Client: What chemical problem does this site on an alphaproteobacterial arsenate reductase pose?

Consultant: It mixes greasy side chains with polar and charged ones, so a binder must cover the former without stranding the latter away from water. All structures and outcomes here are model predictions, untested by experiment.

Client: The target is: MIKIYGIKNCDTMKRAMKYLDSQGVDYIFHDYRKDGVDEDLIRRWVMEYGLDVVLNKKGTTWRKLPESVKGSLDTQGAIKLLCENEAMIKRPVFELGDKCIIGFSKNEQNLLEEALLK

My starting minibinder, where all the swaps are made, is: GFEELKKEVEKLLEKIEKIIKEGDYKEFVPLYILMSFQLEELKEEPINSKEYKEIEKKLKKTKKRVEELIKEYLEKNQ

Predicted complex (target, then binder):
Amino acid sequence: MIKIYGIKNCDTMKRAMKYLDSQGVDYIFHDYRKDGVDEDLIRRWVMEYGLDVVLNKKGTTWRKLPESVKGSLDTQGAIKLLCENEAMIKRPVFELGDKCIIGFSKNEQNLLEEALLK
Amino acid sequence: GFEELKKEVEKLLEKIEKIIKEGDYKEFVPLYILMSFQLEELKEEPINSKEYKEIEKKLKKTKKRVEELIKEYLEKNQ
């Protein structure tokens, strides 16, 4: 059984759930907006995987921020920002026991496929 | 949708005005980042209405003001 985190009605979330359905995988969906955002969970993701992995739209928006701004954001401030603004949290996140796969690009799809074969 | 984003932006602008009055500049950094993401979200909306343009204008103006305040704070604490 897999837990999948995200926001309902997002295109990427729809594709991810369709993929799990096609593989016959049972899962529980945690909707950040309906079910809330657990600060301890976000803290663990940020500490284990890094802020740049957990942030949604890691590309142009984050890269275009002034370095003085990025350098001024500490870990606690980043966690608070994500918890208060769920749209900024990367989606989907697949929880596979103690390990997470964050995102649904080709790389994450390959990792997910490998994990499901076990 | 747009109404939720509009409410979020208005709440943020009120929070920033309070912080400016109280002089707590350390809170500007997360707010600047949030405004940058909100501007990107606005660009993804298919509707280009007068209300969208007014919100976008306010957000851009406030983001620029906060950037200047961060710069001033960093200069004072060299």

Are Val29→Ser and Phe37→Met together good or bad for binding?

Consultant: Bad, the prediction says, so the start remains the current lead. In its second helix, Val29 rests on the target's Ser72 and Leu73, and Phe37 on the target's Thr61 and Met88. The variant has no reliable pose, and neither swap can be blamed individually.

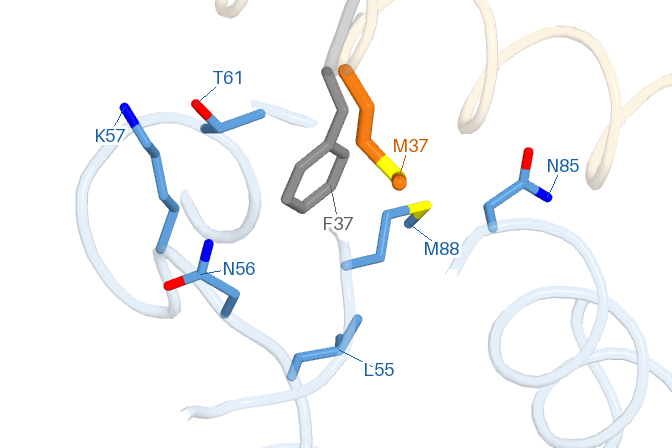
Phe37→Met near the target's Thr61 and Met88, with the variant overlaid on the earlier pose, the old side chain gray, the new one orange and target residues blue. These views use one predicted model apiece and draw its polar contacts as dashes; the text counts only contacts that most of the models share.

Client: Rank Phe37→Leu against the current lead. Which binds more strongly?

Consultant: The lead, by a wide predicted margin. Again the binder cannot be placed with confidence. Leucine is greasy too, but its short, forked shape may fit poorly against the target's Thr61 and Met88.

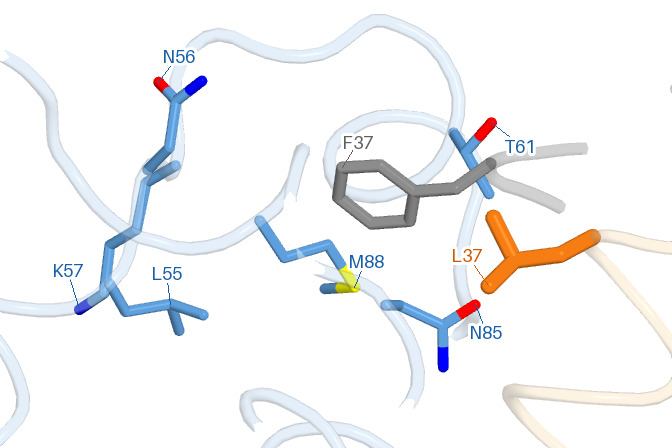
Phe37→Leu near the target's Thr61 and Met88.

Client: Consider Pro30→Val. Does it raise, lower or preserve binding?

Consultant: It raises predicted binding, giving a new lead. Pro30 touched the target's Leu73, whereas valine sits against its Gly77. The binder's Tyr25 and Ile33 gain contacts and its Lys26 pairs with the target's Asp74, though binder Leu34 leaves target Asn85. Valine restores a backbone NH to the helix and may seat it better.

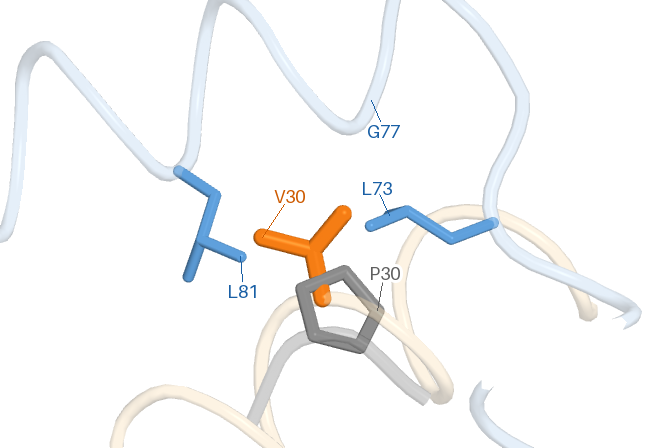
Pro30→Val beside the target's Leu73, Gly77 and Leu81.

Client: Is Lys26→Ser good or bad?

Consultant: Bad, as modelled, so lysine stays. Its long, positive side chain forms a salt bridge with Asp74 on a target loop. Serine is neutral and hardly reaches that far, which probably explains the loss.

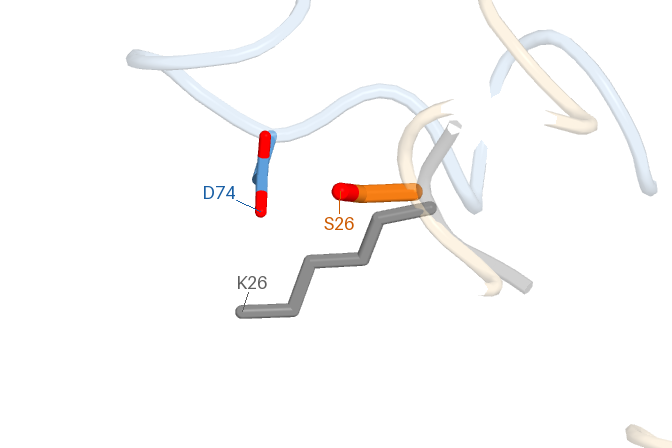
Lys26→Ser beside the target's Asp74.

Client: How do Asp24→Gly, Tyr25→Ser and Phe37→Met together rank against the lead?

Consultant: The variant is predicted to be stronger and takes over. In the binder's loop, position 24 has no lasting target contact either way, and Ser25 gives up tyrosine's hydrogen bond to the target's Ser72. Met37 keeps the target's Thr61, Trp62 and Met88 but loses Asn85. Meanwhile Glu17 and Lys21, in the binder's first helix, reach the target's Pro66 and Ser68. Methionine can evidently serve at 37 in this setting, but no single swap earns the credit.

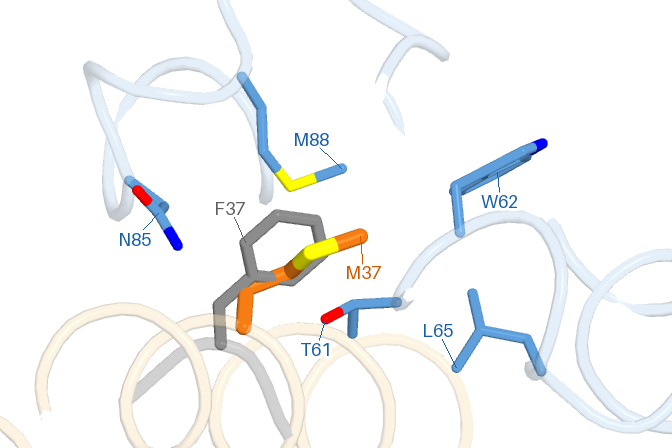
Phe37→Met among the target's Thr61, Trp62, Asn85 and Met88.

Client: Consider Val29→Ala with Glu54→Arg. What happens to binding?

Consultant: It rises in the prediction, and both carry forward. Alanine keeps only the target's Ser72, releasing Val69 and Leu73, while the binder's Ile20 settles onto the target's Ser68 and Val69. In the third helix, Glu54 had no stable partner; arginine forms a salt bridge with the target's Glu86, despite lying against its like-charged Arg33. A closer fit, the new charge pair or both could be responsible.

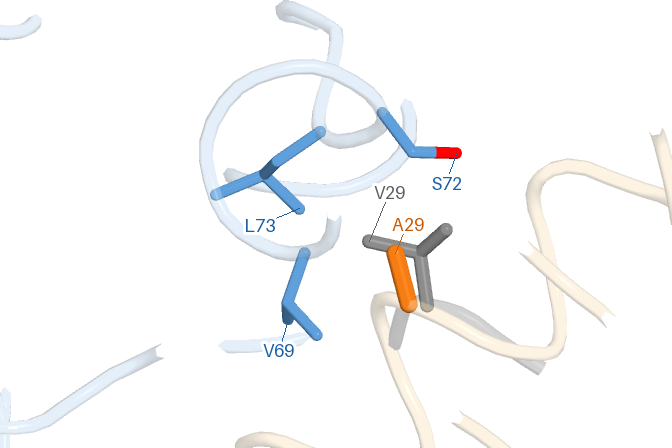
Val29→Ala beside the target's Val69, Ser72 and Leu73.

Client: Good or bad: Asn48→Gly?

Consultant: Neither, by prediction, and the lead is unchanged. This binder loop position makes no sustained contact with the target as either residue.

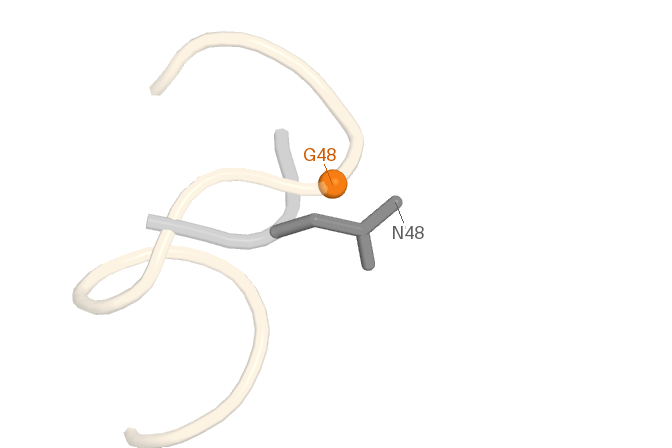
Asn48→Gly, with no target residue close enough to draw.

Client: Which binds more strongly, the lead or a variant with Ile33→Lys and Glu41→Tyr?

Consultant: The lead is predicted to be far stronger. Ile33 nestles among the target's Trp62, Leu65, Val69, Leu73, Leu81 and Met88, and Glu41 hydrogen-bonds to its Asn85. The variant finds no dependable pose. Burying lysine's charge in that greasy patch is a likely cause, though tyrosine may contribute.

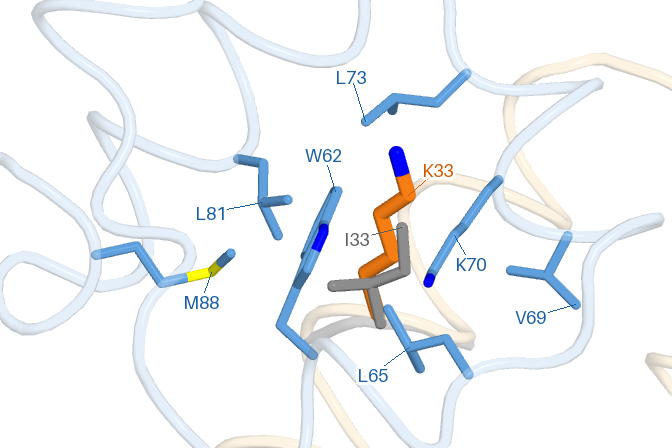
Ile33→Lys, overlaid on the earlier pose, among the target's Trp62, Leu65, Val69, Leu73, Leu81 and Met88.

Client: Do Lys26→Asn, Glu40→Leu and Arg54→Glu together raise, lower or preserve binding?

Consultant: They lower predicted binding sharply, so none is kept. Asn26 adds hydrogen bonds to the target's Ser72 and Asp74, but Leu40 only grazes the target's Thr61, where glutamate rested. Glu54 forfeits the salt bridge to the target's Glu86, and the binder's Glu41 loses its hydrogen bond. These losses seem to outweigh the gains, though I cannot apportion them.

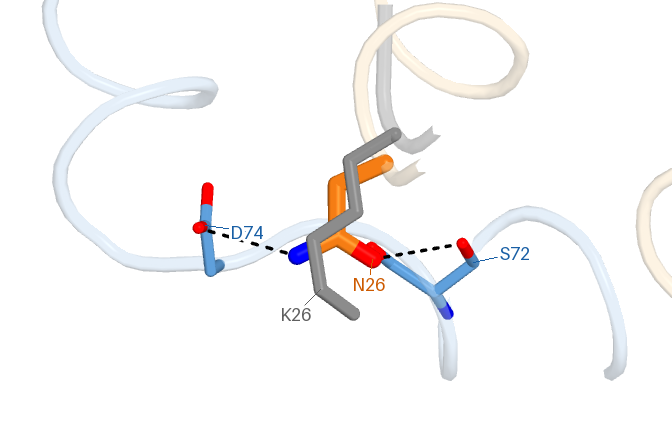
Lys26→Asn beside the target's Ser72 and Asp74.

Client: Is Glu40→Asp good or bad?

Consultant: Neither, in the model, so glutamate stays. The shorter acid still lies against the target's Thr61 and adds a hydrogen bond to it. That bond may simply replace one to water.

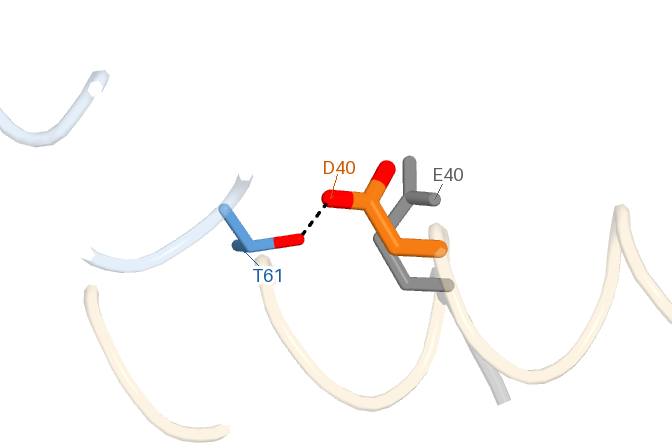
Glu40→Asp beside the target's Thr61.

Client: Rank Ala29→Leu against the lead.

Consultant: The lead keeps its place, with much stronger predicted binding. Leucine adds the target's Val69 to alanine's contact with Ser72, but the binder's Glu17 and Ile20 lose their hold on the target's Pro66, Ser68 and Val69. Despite small gains elsewhere, the extra bulk appears to prop the first helix away.

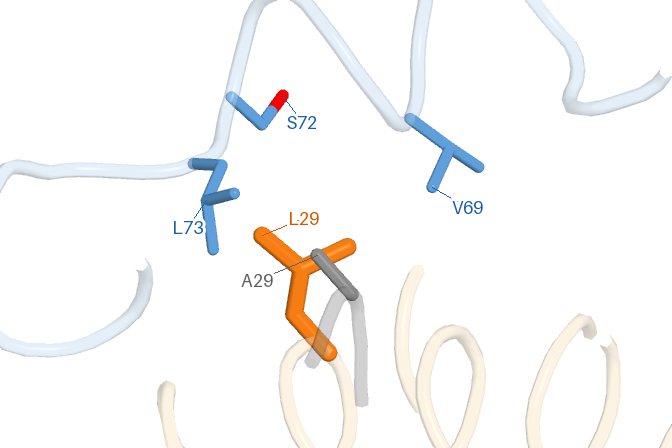
Ala29→Leu against the target's Val69, Ser72 and Leu73.

Client: Consider Ser36→Ala. What does it do to binding?

Consultant: It should preserve it, and the lead stands. Both residues merely brush the target's Thr61 and Leu65, so the hydroxyl seems to contribute little.

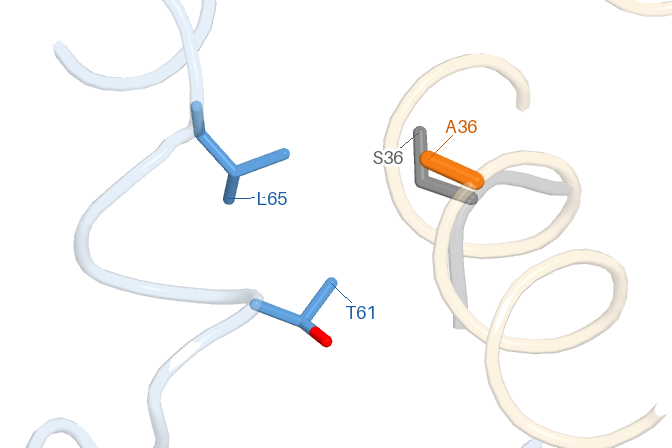
Ser36→Ala near the target's Thr61 and Leu65.

Client: Glu17→Ser with Ile20→Tyr: good or bad?

Consultant: Very bad, as computed, and both are dropped. Ser17 loses glutamate's contact with the target's Pro66. Tyr20 hydrogen-bonds to the target's Ser72 and Ser68 backbone but abandons Val69, while the binder's Lys21, Lys26 and Ala29 all lose contacts. The ring may crowd this region, though its effect cannot be separated from the shortening at 17.

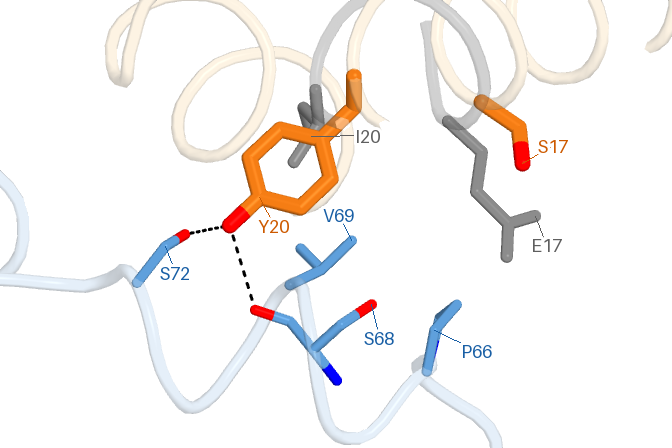
Ile20→Tyr and Glu17→Ser near the target's Pro66, Ser68, Val69 and Ser72.

Client: How does a variant with Ala29→Gly, Ile33→Val and Glu51→Ile rank?

Consultant: Far below the lead in predicted binding, so it is set aside. Gly29 scarcely meets the target's Ser72, and glycine tends to loosen helices. Val33 no longer reaches the target's Trp62, Val69 or Leu73. Ile51 cannot make glutamate's salt bridge to the target's Arg33. Any of these could hurt.

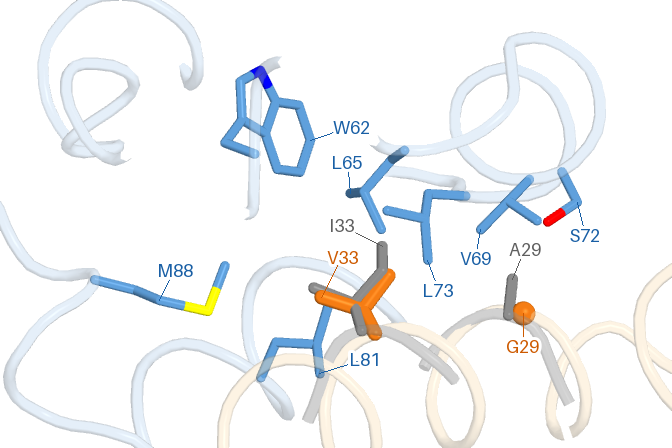
Ile33→Val and Ala29→Gly facing the target's Trp62, Leu65, Val69, Ser72, Leu73, Leu81 and Met88.

Client: Does Tyr32→Trp raise, lower or preserve binding?

Consultant: It greatly lowers predicted binding, so tyrosine stays. Both rings lie on the target's Leu65, Pro66 and Val69. However, the binder's Ile33, Glu41 and Arg65 lose the target's Trp62, Asn85 and Glu84, respectively. The larger ring perhaps shifts the whole binder.

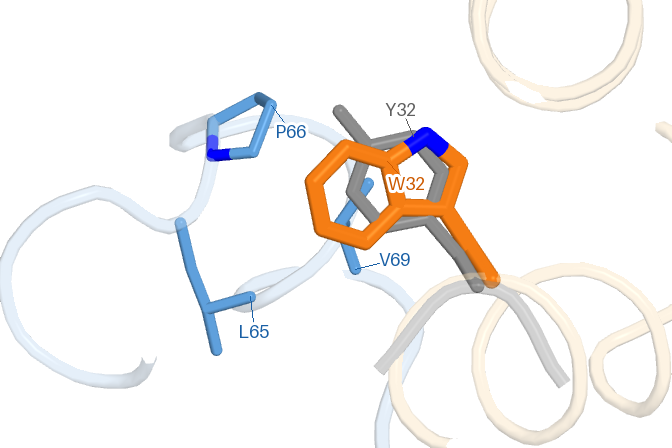
Tyr32→Trp against the target's Leu65, Pro66 and Val69.

Client: Is Gln38→Leu good or bad?

Consultant: Good, by prediction, and it joins the lead. Both residues only skim the target's Asn85, so direct contact does not explain the gain. Elsewhere, binder Met37 gains contact with target Trp62, and binder Lys58 hydrogen-bonds to the backbone of target Glu84, which loses its salt bridge to binder Arg65. Leucine might help indirectly by steadying the helix.

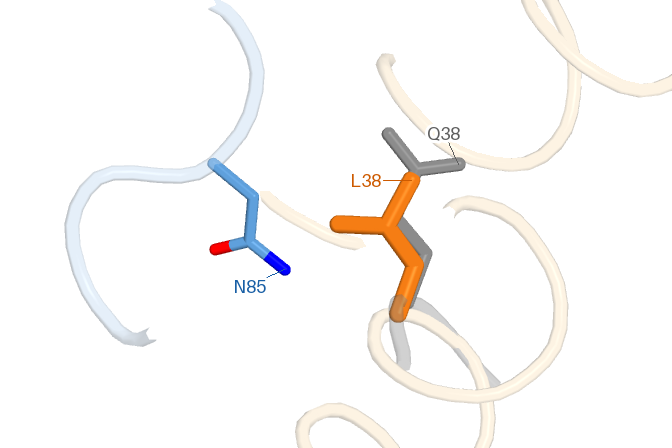
Gln38→Leu near the target's Asn85.

Client: Which design comes out best overall?

Consultant: That one, which carries Asp24→Gly, Tyr25→Ser, Val29→Ala, Pro30→Val, Phe37→Met, Gln38→Leu and Glu54→Arg. It is predicted to bind far better than the start, with a confidently modelled interface.

Its sequence is: GFEELKKEVEKLLEKIEKIIKEGGSKEFAVLYILMSMLLEELKEEPINSKEYKRIEKKLKKTKKRVEELIKEYLEKNQ

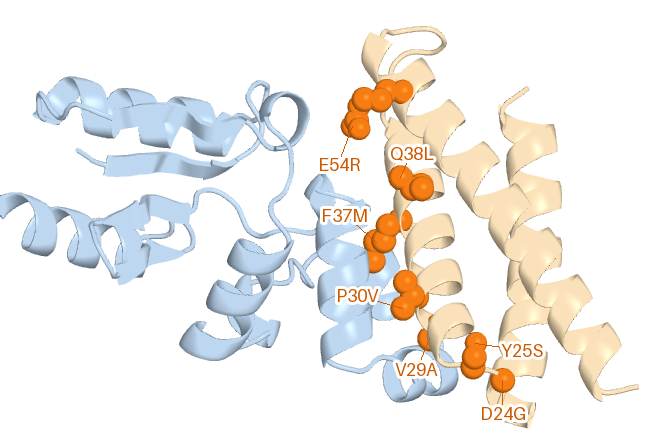
The final complex, with the target pale blue, the binder pale orange and side chains that differ from the start shown as orange spheres.

Client: So what does this target want from a binder?

Consultant: The predictions favor a well-fitted hydrophobic center on the second helix: isoleucine at 33 in the patch around the target's Trp62 and Leu81, valine at 30 against its Gly77, tyrosine at 32, and methionine or phenylalanine at 37. A small residue at 29 seems to let the binder's Glu17 and Ile20 reach the target, and leucine is preferred to glutamine at 38.

Around that center, they favor polar partners: binder Glu41 for target Asn85, binder Glu51 for target Arg33, and binder Arg54 and Lys58 for target Glu86, although these were never tested singly. Lysine does better than serine at 26, while positions 36, 40 and 48 tolerate the modest single swaps tried.

They argue against leucine at 29 or 37 and tryptophan at 32. Less certainly, since other swaps came along, avoid charge or a shorter side chain at 33, glycine at 29 and a bulky ring at 20.